Student: The target is sarcosine oxidase subunit gamma from an Alphaproteobacteria bacterium: MTAKGRGSMAELREIDDLSLTILRGGGPEFHAAVSGVLGSGLPETPNTTEMGRALWLGPDEWLVVSDADPAGALEEALEGQHCAIVDVSEARAVLELSGSGVMEVLASGCRLDLDTLRPGSCAQTALARAHVLLEPREDGVWRLYVGRSYAAYARTWLEDAIALQATPSSP

The starting minibinder is: MKEKIEEKLKEFSSEELAILYSALIYFSTQPGSIDFDYEDIEYMLEYIEDELSEEEFKLIFIGYSREEKEKVLKKFEEWIKKQ

Modelled complex:
């Protein structure tokens, strides 16, 4: 039998060239200023995102994901406010997992009920021994934000999990 | 160290364990933020995953502030050091 692997395997790739910014703050003035810079509001509902461009990390903290570095504009708009703007682009790795086997790969290393997450959701959790921010995106793509110190481990674990899914069971 | 960790984790409530779990995940991505090595962090996470019921595990995701996470982590770290 020659079964083709069309849609039967997850695929892993690393996403380069994203600007990643931790933004901490709160209050109506803060939210208005940030909305003016980003073009959309920050998510205030736990474990949600605004179009994958701002991911909720806590009641007063977000990960802003963009192609261009927003720090200058944010610093100007937030001048005088009690807030923090931290560039973490070099402190994080961004991985994407796609394909029909993604949910099986993730479920094998994660206790979180992944069926509760939809595009527009995010969650900070363990995936095997990697500590990740999970973000389901459109078309069955899952993005993982991983601290640089865990990136090699996470990549290897995911690659091994993908390979195991593709290997026929042997007694 | 693992017996010491387990001994202290048993004294934490389900809510404290959920907050500690959240803190370990959050702060482990930040260099120098946690006084435990990777193996001890993994042991703590596994213990909490095994200890919490399915309903209690959902407490991890209700959205704790950075200050709440830090407070519980520092409490645990200080408690371990007194042993």
């Amino acid at each position: 039998m020659t079964a083709k692997g069309r849609g039967s395997m997850a695929e892993l790739r690393e996403i380069d060239d994203l600007s990643l910014t931790i933004l901490r703050g709160g209050g109506p003035e803060f939210h208005a200023a940030v909305s003016g810079v980003l073009g959309s509001g920050l998510p205030e509902t736990p474990n949600t995102t605004e179009m994958g461009r701002a991911l909720w990390l806590g009641p007063d903290e977000w990960l802003v994901v963009s192609d261009a570095d927003p720090a200058g504009a944010l610093e100007e708009a937030l001048e005088g406010q009690h807030c923090a703007i931290v560039d973490v682009s070099e402190a994080r790795a961004v991985l994407e997992l796609s394909g029909s086997g993604v949910m099986e790969v993730l479920a094998s290393g994660c206790r979180l009920d992944l069926d509760t997450l939809r595009p527009g959701s995010c969650a900070q959790t363990a995936l095997a021994r990697a500590h990740v921010l999970l973000e389901p995106r459109e078309d069955g793509v899952w993005r993982l934000y991983v601290g640089r110190s865990y990136a090699a481990y996470a990549r290897t674990w995911l690659e091994d999990a993908i390979a195991l899914q593709a290997t026929p069971s042997s007694p | 160290m693992k017996e010491k960790i387990e001994e202290k984790l048993k004294e934490f409530s389900s809510e404290e364990l959920a907050i500690l779990y959240s803190a370990l995940i959050y702060f482990s991505t930040q260099p120098g933020s946690i006084d435990f090595d990777y193996e001890d962090i993994e042991y703590m996470l596994e213990y909490i995953e095994d200890e919490l019921s399915e309903e209690e595990f959902k407490l991890i995701f209700i959205g704790y502030s950075r200050e709440e996470k830090e407070k519980v982590l520092k409490k645990f770290e200080e408690w371990i050091k007194k042993q």

What is the site like?

Tutor: The target's strands offer hydrophobic Leu57, Leu63 and Leu133 and polar Gln124, Thr125 and His131. Its loops carry Asp60, Arg111, Leu112 and Arg129. All structures and binding outcomes here are predictions from modeled complexes, not measurements. The starting binder has no reliable placement.

Student: If the first trial makes Q30N and E42N in the binder, what outcome do you anticipate?

Tutor: A large predicted improvement, giving our working design. The binder now settles on the target. Its Asn42, in helix 3, packs against target Arg129 and hydrogen-bonds to His131, while its loop residue Asn30 only grazes target Arg92. Neither mutation can be credited alone.

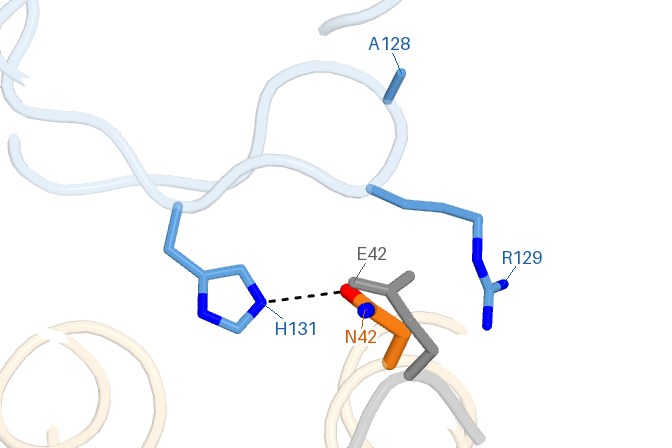
E42N near target Arg129 and His131, with the old side chain gray, the new one orange and target residues blue. These views use one predicted model apiece and draw its polar contacts as dashes; a bond that most other predictions lack is treated as absent in the text.

Student: Does the binder attach better after N42E and F57E?

Tutor: No, it is predicted to attach far less well. Binder Glu42 trades the hydrogen bond to target His131 for a salt bridge with Arg129. In helix 4, binder Phe57 rests against target Arg111 and Leu112, which Glu57 hardly reaches. New salt bridges to Arg111 apparently cannot compensate, and both mutations are dropped.

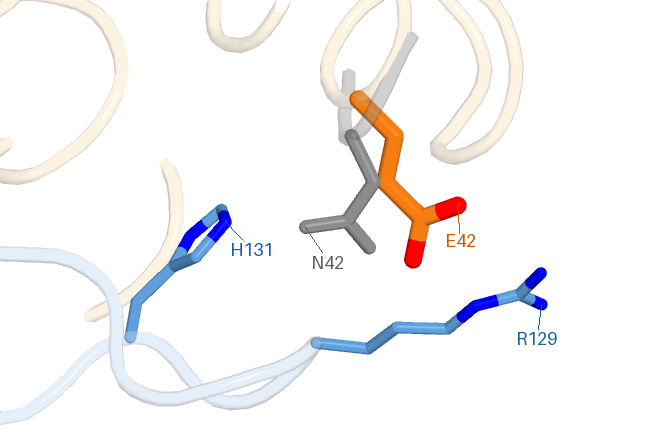
N42E beside target Arg129 and His131.

Student: Is T29N an upgrade?

Tutor: Yes, a predicted upgrade, and it stays. Thr29, in a binder loop, only brushes target Arg92. Asn29 bonds to it through its own backbone and also hydrogen-bonds to the target backbone at His131 and Gly147. An amide both donates and accepts hydrogen bonds, which probably suits this exposed backbone.

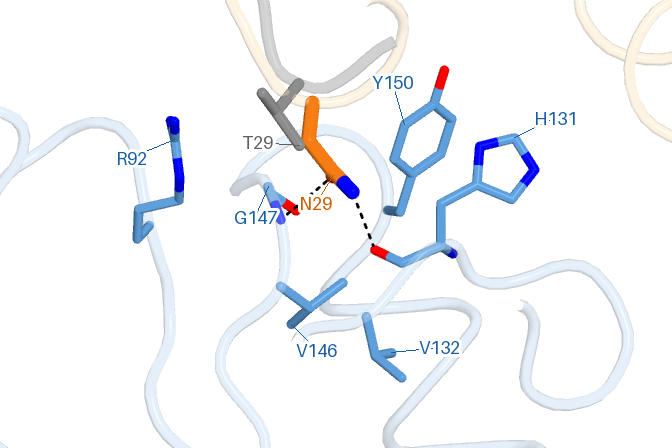
T29N among target Arg92, His131 and Gly147.

Student: What do you expect from Y26N with F61L?

Tutor: A predicted improvement, so both join the working design. In the binder's loop, Asn26 keeps Tyr26's hydrogen bond to target Glu61 and adds one to Gln124. In helix 4, Leu61 retains Phe61's packing on target Leu112 but gives up Ala123 and Thr125. Binder Arg66 also gains a salt bridge with target Glu61. The added polar contacts may outweigh the lost packing.

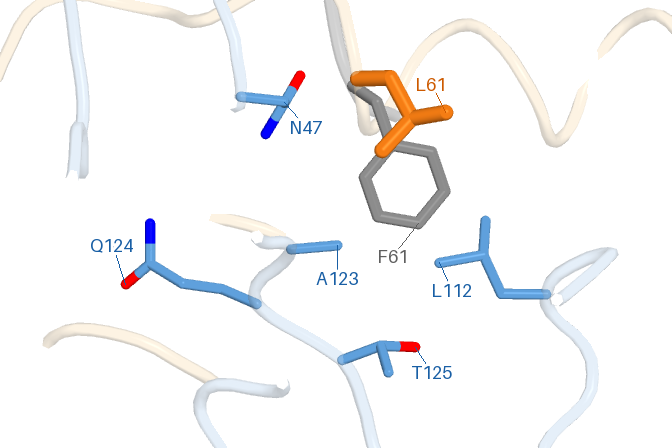
F61L near target Leu112, Ala123 and Thr125.

Student: Is attachment better with N29S and Y38H?

Tutor: No, the model has it attaching less well, so neither stays. The shorter binder Ser29 loses the bonds to the target backbone at His131 and Gly147. Binder Tyr38, in helix 3, bonds to target Arg129's backbone and packs against His131 and Tyr150, whereas His38 engages only Tyr150. Lost reach at either position could be responsible.

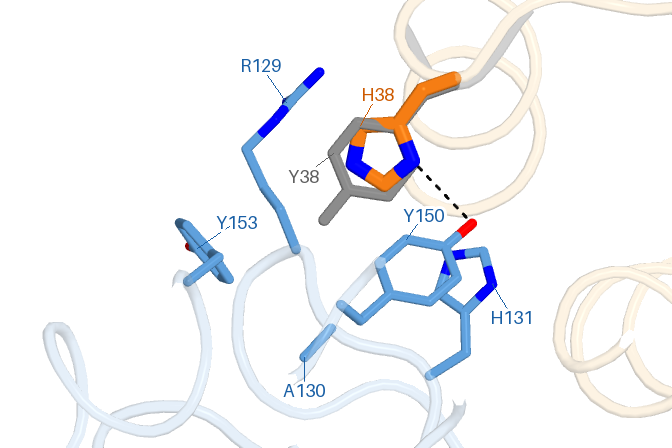
Y38H near target Arg129, His131 and Tyr150.

Student: Do F57V and K69H make an upgrade?

Tutor: No, a predicted downgrade, and both are discarded. Binder Val57 still packs against target Arg111 and Leu112, though with a smaller side chain than phenylalanine. In helix 5, His69 loses Lys69's faint touch on target Leu57 and Glu61. Other contacts rearrange, leaving the cause unclear.

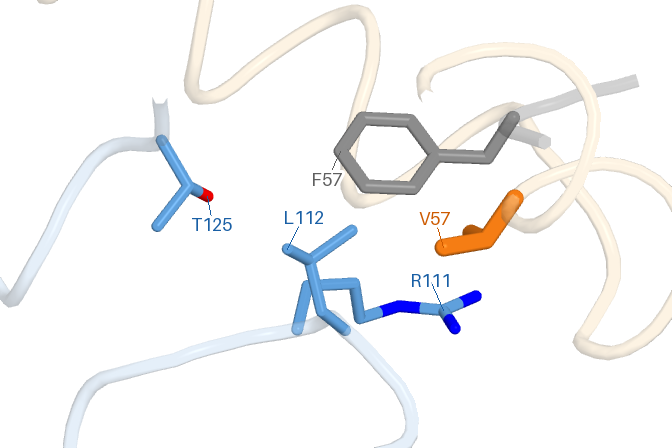
F57V beside target Arg111 and Leu112.

Student: What outcome do you anticipate for Y21L and Y38M?

Tutor: A large predicted decline, so the tyrosines remain. Binder Tyr21, in helix 2, hydrogen-bonds to target Thr125 and the backbone of Ala126, while Leu21 makes no lasting contact. Binder Met38 keeps target Tyr150 but loses Arg129 and His131. Both replacements lack a ring and hydroxyl, which plausibly matters against these polar groups.

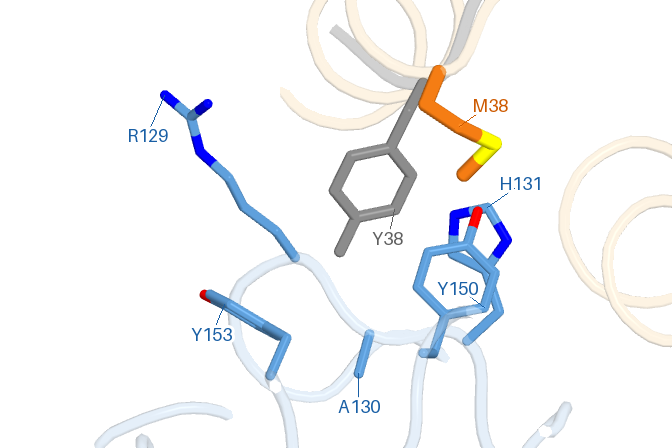
Y38M near target Arg129, His131 and Tyr150.

Student: Does it attach better after I25L and Y64N?

Tutor: No, predicted attachment is far weaker, and we keep neither. In helix 2, binder Leu25 retains Ile25's packing on target Thr125, Ala126 and His131 but loses Gln124. Binder loop position 64 only skims target Pro59 either way. Binder Tyr21 also loses its hydrogen bonds, so the cost may be indirect.

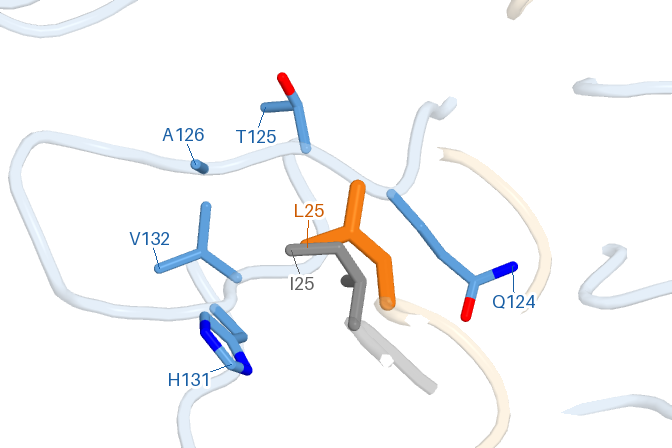
I25L beside target Gln124, Thr125, Ala126 and His131.

Student: Are N26P and E39Q an upgrade?

Tutor: No, a large predicted downgrade, and both are dropped. The binder no longer finds a dependable position. Before, its Asn26 bonds to target Glu61 and Gln124, and its Glu39, in helix 3, lightly touches target Arg129. Proline may distort the loop, and glutamine removes a charge, but their effects cannot be separated.

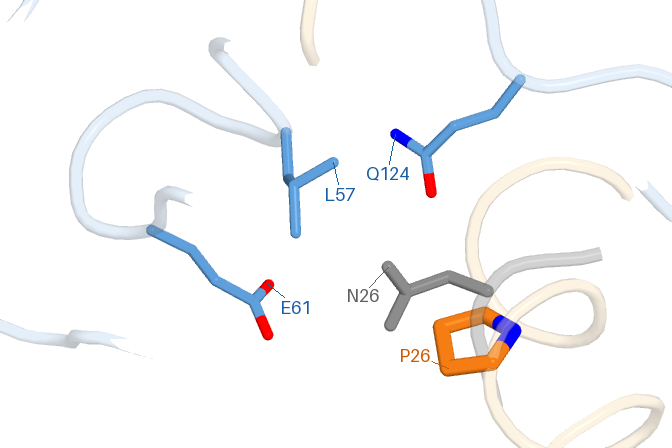
N26P near target Leu57, Glu61 and Gln124.

Student: What do you expect from N42D alone?

Tutor: A predicted decline, so Asn42 stays. Like glutamate earlier, binder Asp42 forms a salt bridge with target Arg129 but lacks the hydrogen bond to His131. Binder Tyr38 also stops packing on that histidine. Since aspartate and asparagine are nearly the same size, the neutral amide's ability to donate a hydrogen bond likely matters.

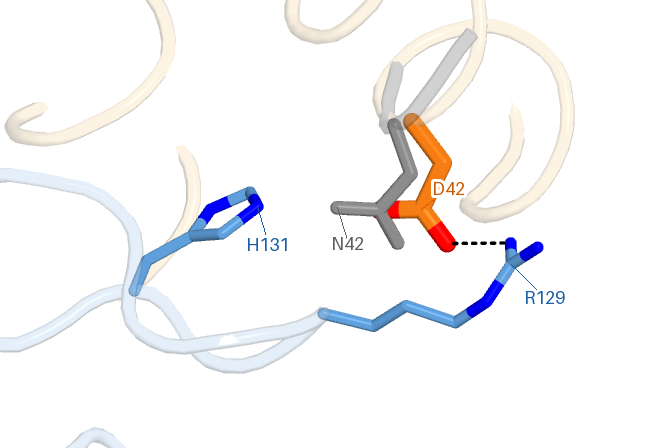
N42D beside target Arg129 and His131.

Student: Is attachment better with Y38L and F57H?

Tutor: No, it is modeled as far weaker, and the working design stands. Binder Leu38 holds only target Tyr150, like the earlier replacements there. Binder His57 loses target Leu112 and scarcely meets Arg111. This suggests both aromatic residues are valuable, though neither is tested alone.

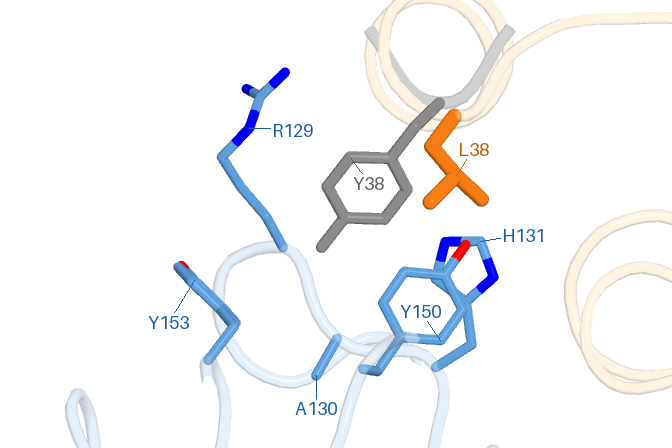
Y38L near target Arg129, His131 and Tyr150.

Student: Is I25T with E39D an upgrade?

Tutor: Yes, a predicted upgrade, and both are carried forward. Binder Asp39 forms a salt bridge with target Arg129, which Glu39 only grazes. Binder Thr25 keeps just target Thr125 from isoleucine's broader packing, and binder Asn26 loses its hydrogen bonds. However, binder Phe27 gains packing on target Leu57 and Leu63. That hydrophobic contact or the salt bridge could explain the gain.

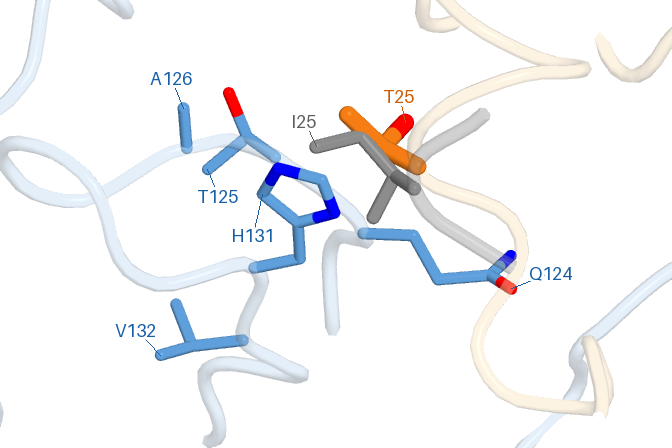
I25T beside target Gln124, Thr125, Ala126 and His131.

Student: What do you anticipate for K69M?

Tutor: A large predicted decline, so lysine stays. Binder Lys69 merely brushes target Leu57, and Met69 has no persistent contact, which explains little. But binder Phe27 loses its packing on target Leu57 and Leu63 and its backbone bond to Arg92. The mutation may act by changing how that loop sits.

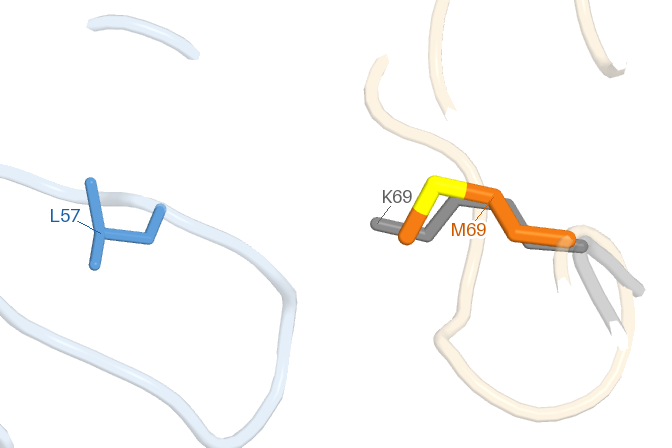
K69M near target Leu57.

Student: Does it attach better after L61Y and R66N?

Tutor: No, it is expected to attach less well, and neither is kept. Binder Tyr61 preserves leucine's contacts and adds hydrogen bonds to target Thr125 and the backbone of Gln124, but binder Tyr21 loses its hold on Thr125. The tyrosines may compete. In helix 5, Asn66 replaces Arg66's salt bridge to target Asp60 with a hydrogen bond, while removing a like-charge approach to target Arg24.

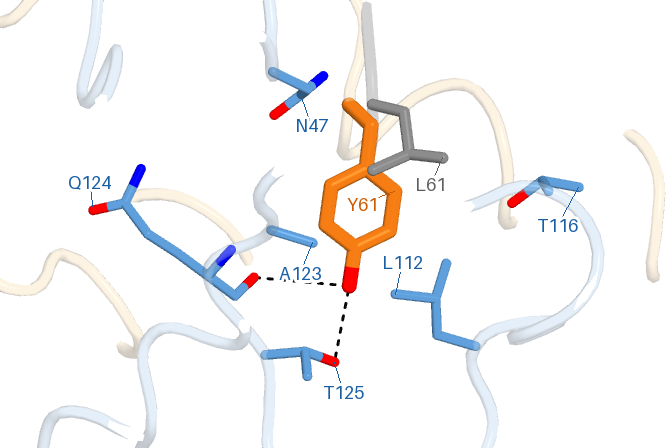
L61Y among target Asn47, Leu112, Gln124 and Thr125.

Student: Do Y21W and N26S make an upgrade?

Tutor: No, a large predicted downgrade, so both go. Binder Trp21 packs on target Gln124, Thr125 and His131 but lacks tyrosine's hydrogen bonds. Binder Ser26, like Asn26 here, makes little contact. The binder shifts, and its Phe27 leaves target Leu57 and Leu63, perhaps because of the bulkier tryptophan.

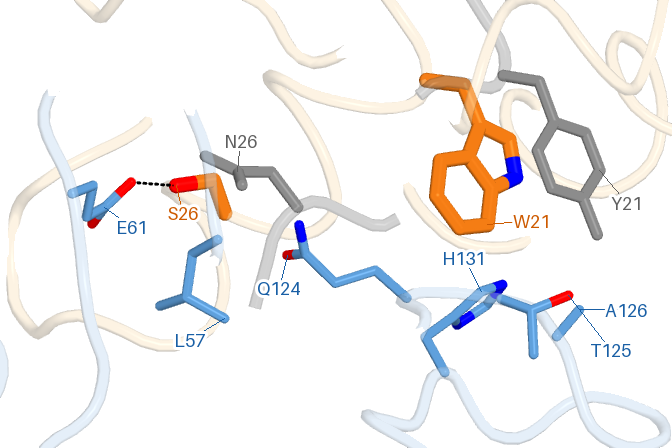
Y21W and N26S near target Glu61, Gln124, Thr125 and His131.

Student: What do you expect from Y64F and R66F?

Tutor: A large predicted decline, leaving the working design unchanged. Binder Phe64 remains peripheral, near target Pro59. Binder Phe66 packs on target Arg24 and Glu61 and bonds to Asp60 through its backbone, but cannot form the salt bridge. Binder Tyr21 also loses target Thr125, and binder Glu46 its salt bridge to target Arg129, so the cost may be spread out.

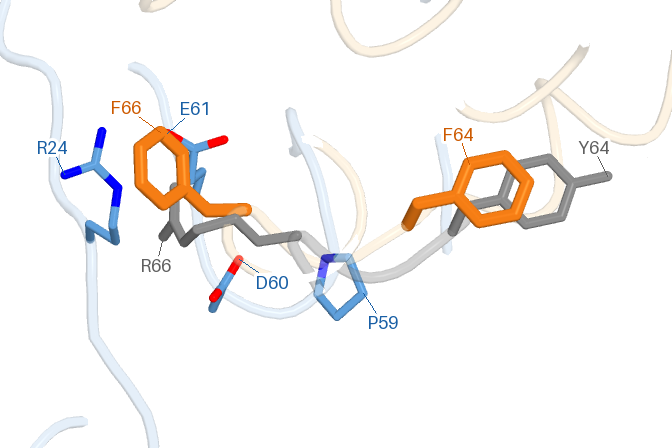
Y64F and R66F near target Arg24, Pro59, Asp60 and Glu61.

Student: Is attachment better with L24F and E49P?

Tutor: No, it is predicted to be far weaker, and neither stays. In helix 2, binder Phe24 gains a backbone bond to target His131, which Leu24 only skims. Binder Pro49 still packs on target Arg111 but loses Glu49's backbone bond to it, and proline may strain helix 3. Binder Asn29 and Asn42 also lose their bonds to target Arg92 and His131, respectively.

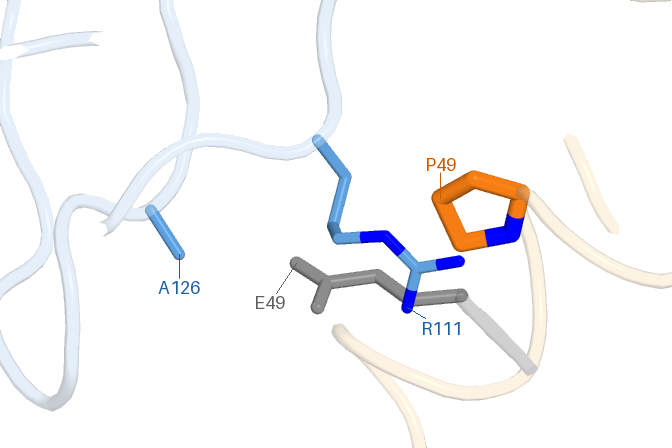
E49P near target Arg111 and Ala126.

Student: Which design is best overall?

Tutor: The one from trial 12, carrying I25T, Y26N, T29N, Q30N, E39D, E42N and F61L. It has a confidently modeled interface and is predicted to bind far better than the start: MKEKIEEKLKEFSSEELAILYSALTNFSNNPGSIDFDYDDINYMLEYIEDELSEEEFKLILIGYSREEKEKVLKKFEEWIKKQ

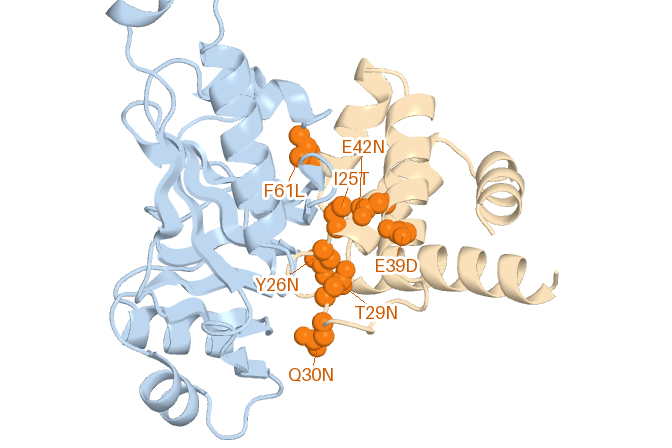
The final complex, with the target pale blue, the binder pale orange and side chains that differ from the start as orange spheres.

Student: So what does this target want from a binder?

Tutor: The predictions favor aromatic anchors surrounded by well-placed polar groups. Binder Phe27 sits against target Leu57, Leu63, Leu133 and Tyr145. Tyrosines suit binder positions 21 and 38, reaching the target's Thr125 and Ala126 and its Arg129, His131 and Tyr150, respectively. Binder Phe57, Ile60 and Leu61 give target Leu112 hydrophobic cover.

Single mutations support asparagine at binder positions 29 and 42 and lysine at 69. Binder Asp39 and Glu46 pair with target Arg129, and binder Arg66 with target Asp60, though those roles are not isolated.

The predictions disfavor an acid at binder position 42 and, with less certainty because the mutations come in pairs, prolines at 26 or 49 and replacements for Tyr21, Tyr38 or Phe57. They also warn against new contacts that come at the expense of Tyr21's hydrogen bonds or Phe27's packing.